Scientist: The target is a co-chaperone DjlA N-terminal domain-containing protein from Magnetospira sp., with this sequence: MFLGRLNQPQKASFLAMAQKVILADGRVEESEKQLLNRRIAEMGGDIRSPAEEVYGDSNTEIFEDRSAQIIALMELYALVYADSDGDPQELAMLGPLVRDWGIEESACREIETWAALRSDDLAVGEALLESLSQ

The starting design is an 83-residue minibinder: MERLREILREAREAESLEELDRLAREAIRVGKESGADLEKIEEAVKIHNKNVEKVMKIGEDLLVRMKLIHYGLIYRIIKAVAQ

Modelled complex:
């Protein structure tokens, strides 16, 4: 939903982050696959992840503005909660991003709670993004 | 509009369901006073009430979940005023 606001390099690096999350426990759930495919379509459908980021360090430096960082985290948490109540291995993949971007623990808790709610109310997500980006 | 943005920030800091309820009522009042279309305000309240029902059925993390749906209500009112 928010991924269209990312620039093209950020979209590619986000896709690498999402693939790392999906691969964290060696399984790919169908609901995660379907969600990822919808996010690829939202980004324009012609996004490829750099292999060095999927199998190495994420490129966190190109997410220079707080809004892009929050968008990425919201979408990654949504992916984690798509078919579970927070798989520890998948959540662990988000730790380096939180540290690199300096996201406060309280903000992470709000994002995680939003993801777990699985709300289809777009205004809830829009309001959260606006609040955390300031 | 400035007051509505402040209400959104206060909702983020709220420590009780009673405070959230007070903020919701104030946001609705301010939205109407600021000239928002009453039908849009009524629709926002209807959506909010459905969200409240869903959150109450879940039961866990009630305060945090209620804060999130209150963000949605206040945000809808902000958009209704801006139109």
């Amino acid at each position: 939903m928010f991924l269209g606001r990312l620039n093209q390099p950020q979209k590619a690096s986000f896709l690498a982050m999402a693939q790392k999350v999906i691969l964290a426990d060696g399984r790919v759930e169908e609901s995660e696959k379907q969600l990822l495919n919808r996010r690829i379509a939202e980004m324009g459908g012609d996004i490829r992840s750099p292999a060095e980021e999927v199998y190495g360090d994420s490129n966190t430096e190109i997410f220079e503005d707080r809004s892009a960082q929050i968008i990425a985290l919201m979408e990654l948490y949504a992916l984690v909660y798509a078919d579970s109540d927070g798989d520890p291995q998948e959540l662990a993949m988000l730790g380096p991003l939180v540290r690199d971007w300096g996201i406060e623990e309280s903000a992470c808790r709000e994002i995680e709670t939003w993801a777990a709610l699985r709300s289809d109310d777009l205004a809830v997500g829009e309001a959260l993004l606006e609040s955390l980006s300031q | 509009m400035e007051r509505l943005r402040e209400i959104l920030r206060e909702a983020r800091e709220a420590e009780s369901l009673e405070e959230l309820d007070r903020l919701a009522r104030e946001a609705i009042r301010v939205g109407k006073e600021s000239g928002a279309d009453l039908e849009k305000i009524e629709e926002a309240v209807k959506i909010h009430n459905k969200n409240v029902e869903k959150v109450m059925k879940i039961g866990e993390d009630l305060l945090v979940r209620m804060k999130l749906i209150h963000y949605g209500l206040i945000y809808r009112i902000i958009k209704a005023v801006a139109q």

Where does it sit?

Colleague: Every structure and outcome here comes from a structural model, so each is a plausible prediction that no measurement has confirmed. The site is a helical patch spanning target residues 106 to 132, mixing acidic side chains with hydrophobic ones.

From the binder's first helix, R5 and R12 form salt bridges with target E130 and E110, respectively. In its third helix, N51 hydrogen-bonds to D121 in a target loop. Along its fourth, V64 rests on target T113, and L68 on T113, W114 and L128. Binder Y71 hydrogen-bonds to E110 and touches L128, Y75 lies across A123, E126 and A127, and R76 pairs with D121 while leaning on A123.

Scientist: What does E13K+L68I do, in the binder's first and fourth helices?

Colleague: It is predicted to strengthen binding, and becomes the current lead. Position 13 has no lasting target contact before or after. Isoleucine branches closer to the backbone than leucine, and I68 keeps target W114 while trading T113 and L128 for E110 and L117. Binder R65 also settles against L117. Either the repacking or the added positive charge near an acidic site could help.

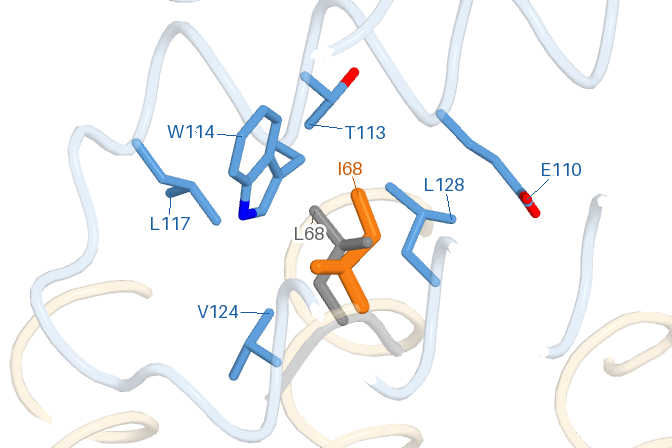
L68I is shown with the old side chain in gray, the new one in orange, and target residues including E110, W114 and L117 in blue. The close-ups each come from a single predicted structure, whose polar contacts are dashed; the text counts only contacts that most of the models share.

Scientist: And R12N+V64N on that lead?

Colleague: Predicted affinity is lower. The short, neutral N12 loses the salt bridge to target E110, and N64 only grazes R109 and T113, where valine fitted against E110 and T113. Binder I68 and Y71 also lose their packing with E110. New hydrogen bonds from binder D61 to T113 and Y75 to E126 apparently fail to compensate.

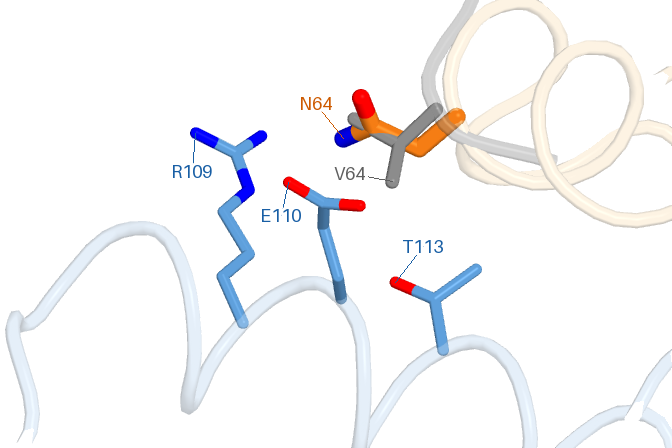
V64N is shown beside target R109, E110 and T113.

Scientist: What about R12K alone?

Colleague: That is predicted to weaken binding greatly. Arginine bridged to target E110, whereas the lysine variant cannot be placed reliably on the target. Both are positive, so arginine's reach and broad hydrogen-bonding group probably matter beyond charge. The contacts don't explain why this fares worse than the variant containing N12.

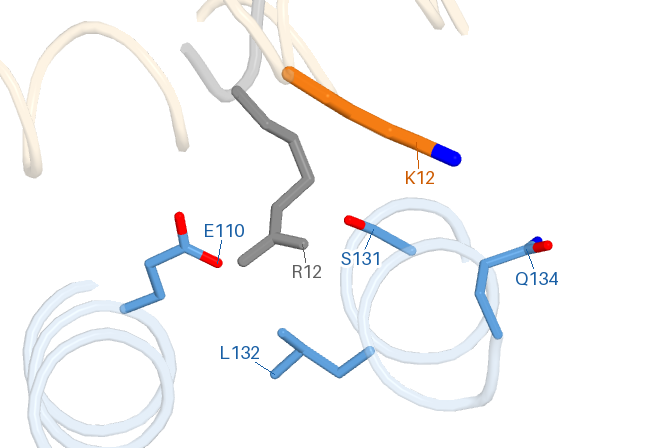
R12K appears with target E110, S131, L132 and Q134.

Scientist: How does R12V+V64P+R65E+Y75I fare?

Colleague: Its predicted affinity is much lower. V12 cannot form the bridge to target E110, P64 merely brushes T113, E65 loses L117, and I75 keeps only A127 of the surface tyrosine covered. Proline can also disturb a helix, and glutamate brings negative charge toward an acidic site. The blame can't be divided among them.

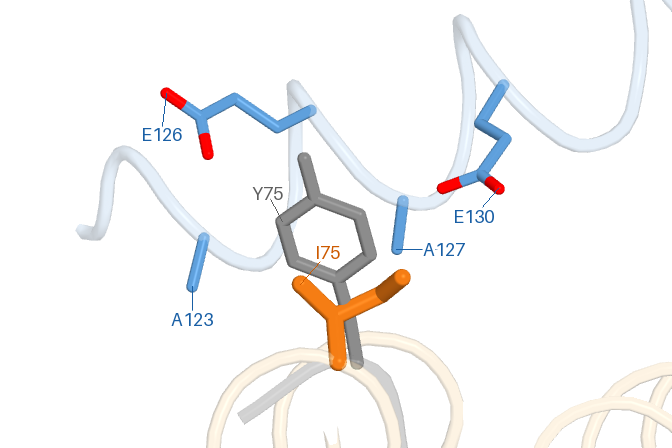
Y75I is drawn against target A123, E126, A127 and E130.

Scientist: Take R12K+N51L+V55S+Y75R, which also involves the third helix.

Colleague: Binding is predicted to be far weaker, with no dependable pose. In the current lead, R12 pairs with target E110, N51 bonds to D121, V55 skims L117, and Y75 covers A123, E126 and A127. R12K is damaging by itself, so this says little about the other substitutions.

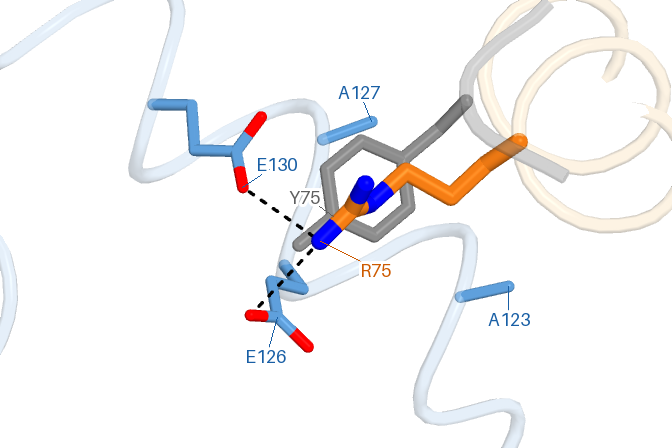
Y75R is shown near target A123, E126, A127 and E130.

Scientist: And R12K+N51D?

Colleague: Again predicted affinity falls steeply, and the binder's placement is uncertain. Aspartate would replace a hydrogen-bond donor to target D121 with a like charge. That looks unfavorable, but R12K could account for the result.

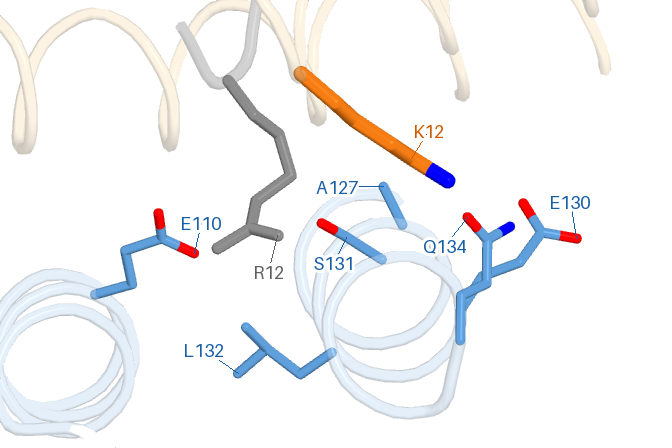
R12K is seen among target residues including E110, E130 and S131.

Scientist: What happens with I68M+G72A, a turn apart on the fourth helix?

Colleague: The pair is predicted to weaken binding sharply. M68 keeps target E110 and W114 but loses L117, while A72 presses on A123 and V124, which glycine hardly reached. Binder R12 gains a hydrogen bond to S131, yet R65 and Y71 stop packing against L117 and E110, respectively. Perhaps the added methyl or the longer methionine changes how the helix seats, so a local gain costs contacts elsewhere.

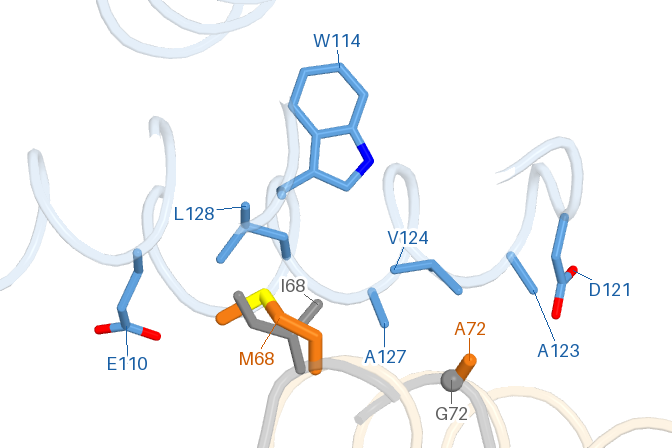
I68M+G72A is shown with target residues including E110, W114, A123 and V124.

Scientist: What about R12K+E60K+Y75K+R76Q?

Colleague: Predicted affinity is far lower, and no trustworthy arrangement emerges. Binder E60, in a loop, had no stable partner on the target. The other substitutions remove the tyrosine ring and the arginines that paired with target E110 and D121. More net positive charge doesn't rescue this R12K variant, and E13K+L68I remains the current lead.

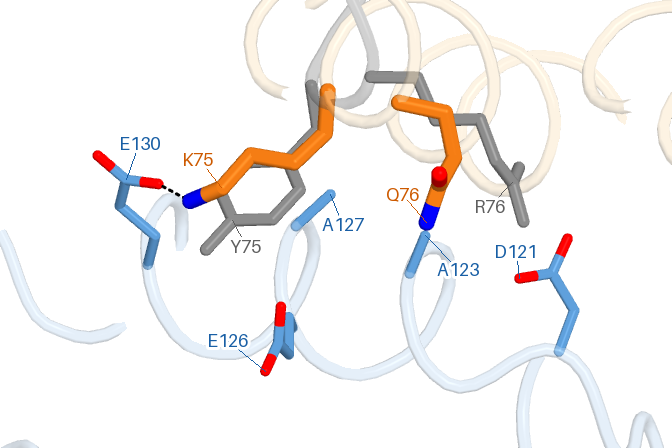
Y75K+R76Q appears beside target D121, A123, E126, A127 and E130.

Scientist: What does L8F do in the first helix?

Colleague: It raises predicted affinity and is carried forward. Leucine only just reached target S131, while the larger phenylalanine lies against both A127 and S131. Binder R12 now also packs against and hydrogen-bonds to S131. Since this is a single substitution, the credit is clear, and the ring probably fills space that leucine left open.

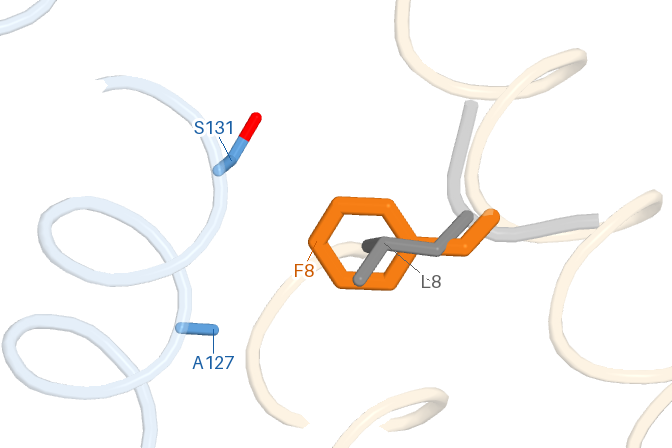
L8F is shown with target A127 and S131.

Scientist: From there, R5K+R12A+N51V+I69A?

Colleague: Much weaker binding is predicted, without a reliable pose. The original R5 paired with target E130, R12 engaged E110 and S131, N51 bonded to D121, and I69 lightly touched L117 and V124. A12 and V51 cannot supply those polar interactions, which plausibly contributes to the loss.

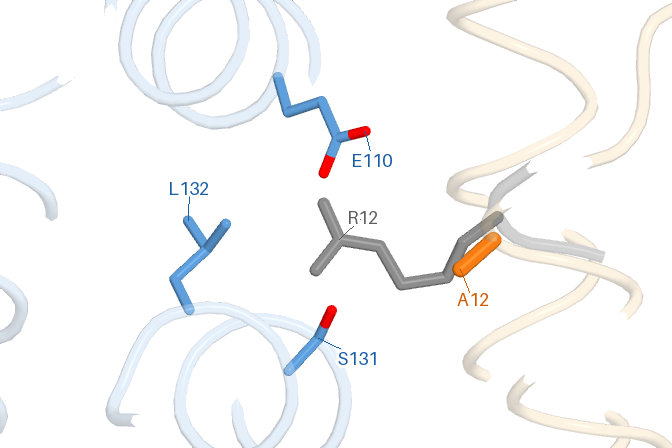
R12A is drawn near target E110, S131 and L132.

Scientist: And I58E, in the loop before the binder's fourth helix?

Colleague: This is predicted to strengthen binding, and it joins the current lead. Isoleucine made only glancing contact with target L117, and glutamate has no persistent contact, so the interface doesn't explain the gain. A polar residue may simply suit that loop better.

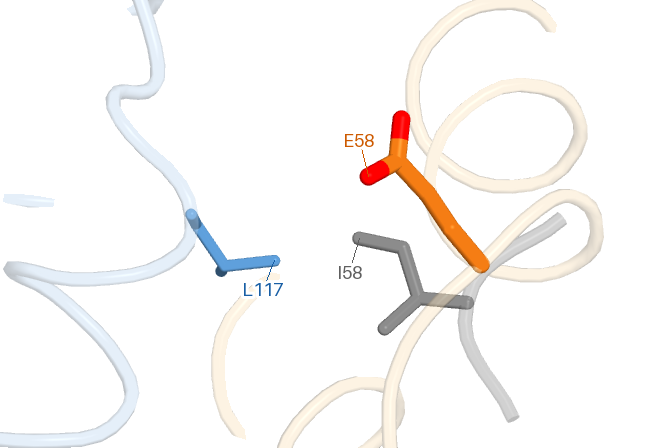
I58E is shown with target L117.

Scientist: How about D21E+H70Y, in the second and fourth helices?

Colleague: Predicted affinity drops. Neither position steadily touches the target, before or after. Elsewhere, binder D61 loses a salt bridge to target R109, and R12 and V64 lose packing with S131 and E110, respectively. That suggests an indirect effect on how the binder sits.

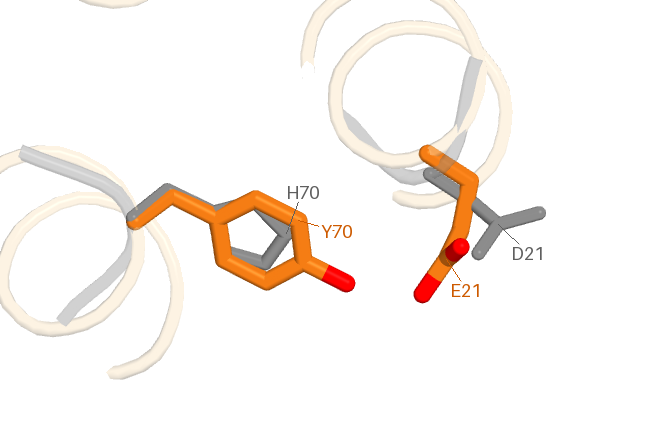
D21E+H70Y is shown with no target residue close enough to draw.

Scientist: What does N51L do by itself?

Colleague: It is predicted to weaken binding. Leucine is similar in size to asparagine but cannot donate the hydrogen bond to target D121, and only brushes S119, D121 and V124. This acidic loop seems to prefer a polar partner here, so N51 stays.

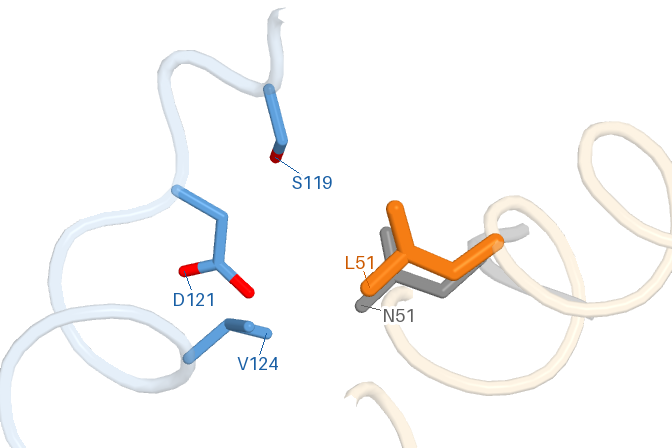
N51L appears with target S119, D121 and V124.

Scientist: And I47T+V55A+Y71R+R76K, across the third and fourth helices?

Colleague: Predicted affinity is higher, making this the current lead. T47 sits more closely against target D121 than isoleucine did, while A55, like valine, hardly touches L117. R71 exchanges tyrosine's hydrogen bond to E110 and packing with E110 and L128 for a salt bridge to E110 and a hydrogen bond to S131. K76 preserves arginine's contacts with D121 and A123.

Around them, binder F8 and Y75 gain target E130 and I69 gains V124, while R12 stops packing against S131 and Y75 leaves A123. The new charge pair at 71 is an appealing explanation, but no variant isolates it.

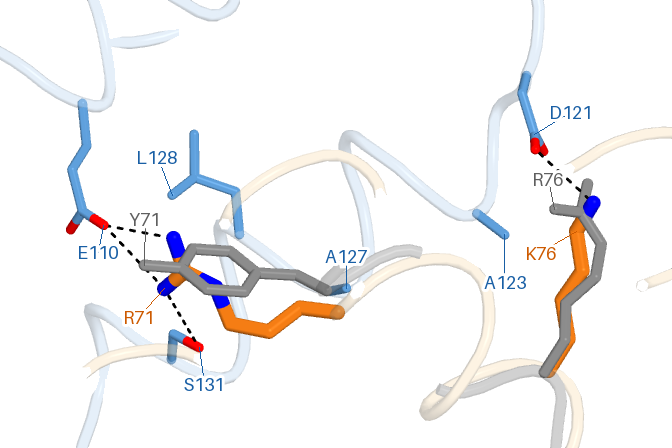
Y71R+R76K is shown with target residues including E110, D121, A123 and S131.

Scientist: What if that threonine changes again, with T47K?

Colleague: Predicted affinity is essentially unchanged, so T47 stays. Lysine keeps the packing against target D121 and adds a salt bridge to D120. Such a pair can bring little net benefit, possibly because shedding water and restraining a flexible side chain offset the attraction.

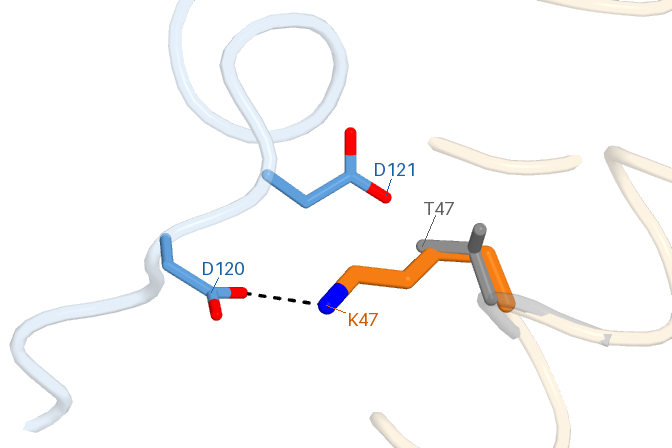
T47K is drawn beside target D120 and D121.

Scientist: How does F8S+R12F+I69L+K76W compare?

Colleague: It is predicted to weaken binding severely, leaving the pose unresolved. It removes the ring lying on target A127, E130 and S131, takes away charges paired with E110 and D121, and reshapes the side chain against L117 and V124. Any of these could contribute.

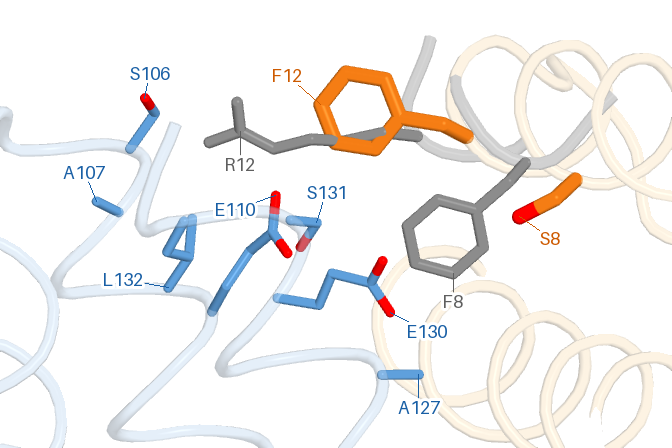
F8S+R12F appears with target residues including E110, A127, E130 and S131.

Scientist: And K54N, in the third helix?

Colleague: Predicted binding holds about level, and the current lead keeps K54. Lysine hydrogen-bonds to the target backbone at L117 and R118, whereas the shorter asparagine makes no lasting contact. Those bonds therefore seem to contribute little overall.

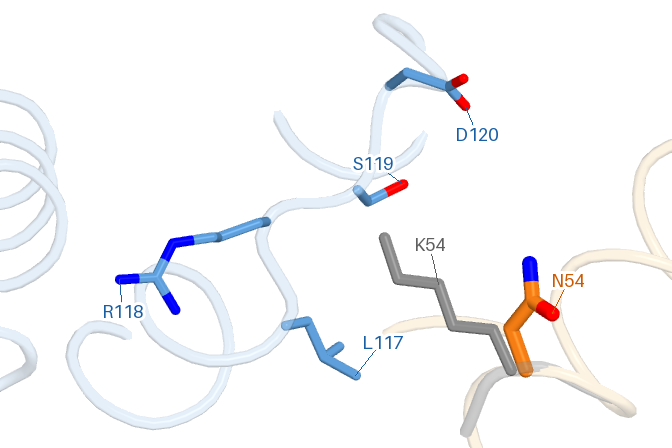
K54N is shown near target L117, R118, S119 and D120.

Scientist: Which design comes out best overall?

Colleague: The one carrying L8F+E13K+I47T+V55A+I58E+L68I+Y71R+R76K. Its predicted affinity is far higher than the starting design's, and its interface is modelled with confidence. Its sequence is: MERLREIFREARKAESLEELDRLAREAIRVGKESGADLEKIEEAVKTHNKNVEKAMKEGEDLLVRMKIIHRGLIYKIIKAVAQ

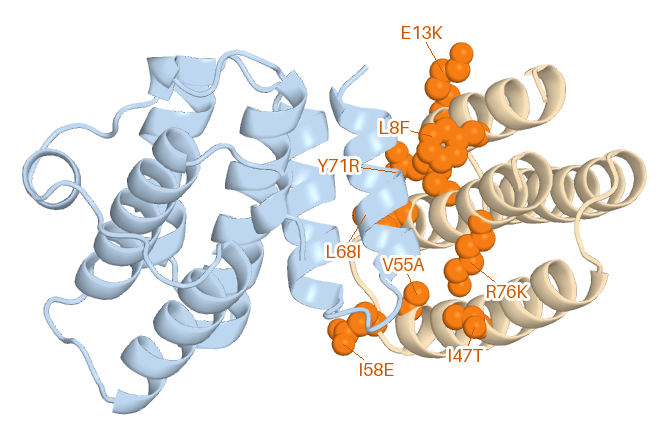
The final complex shows the target in pale blue and the binder in pale orange, with side chains that differ from the start as orange spheres.

Scientist: So what does this target want from a binder?

Colleague: The predictions favor close packing flanked by partners for the target's acids. The clearest preference is arginine at binder position 12, facing target E110, which R71 also engages. At target D121, they favor a hydrogen-bond donor such as N51, alongside a positive residue at 76, where arginine and lysine both form the bridge.

For packing, they favor phenylalanine at binder position 8, over target A127 and S131. The best design also lays V64, R65, I68 and I69 across the target's T113, W114, L117 and V124 patch, retains G72, and rests Y75 on E126, A127 and E130, though the evidence for these comes from combined substitutions. Binder positions 47 and 54 allow some latitude, and glutamate is preferred to isoleucine at 58.

The predictions argue against replacing binder R12, even with lysine, making position 51 hydrophobic, or combining M68 with A72. They also caution against assuming that an extra salt bridge helps, or that a substitution away from the interface is harmless.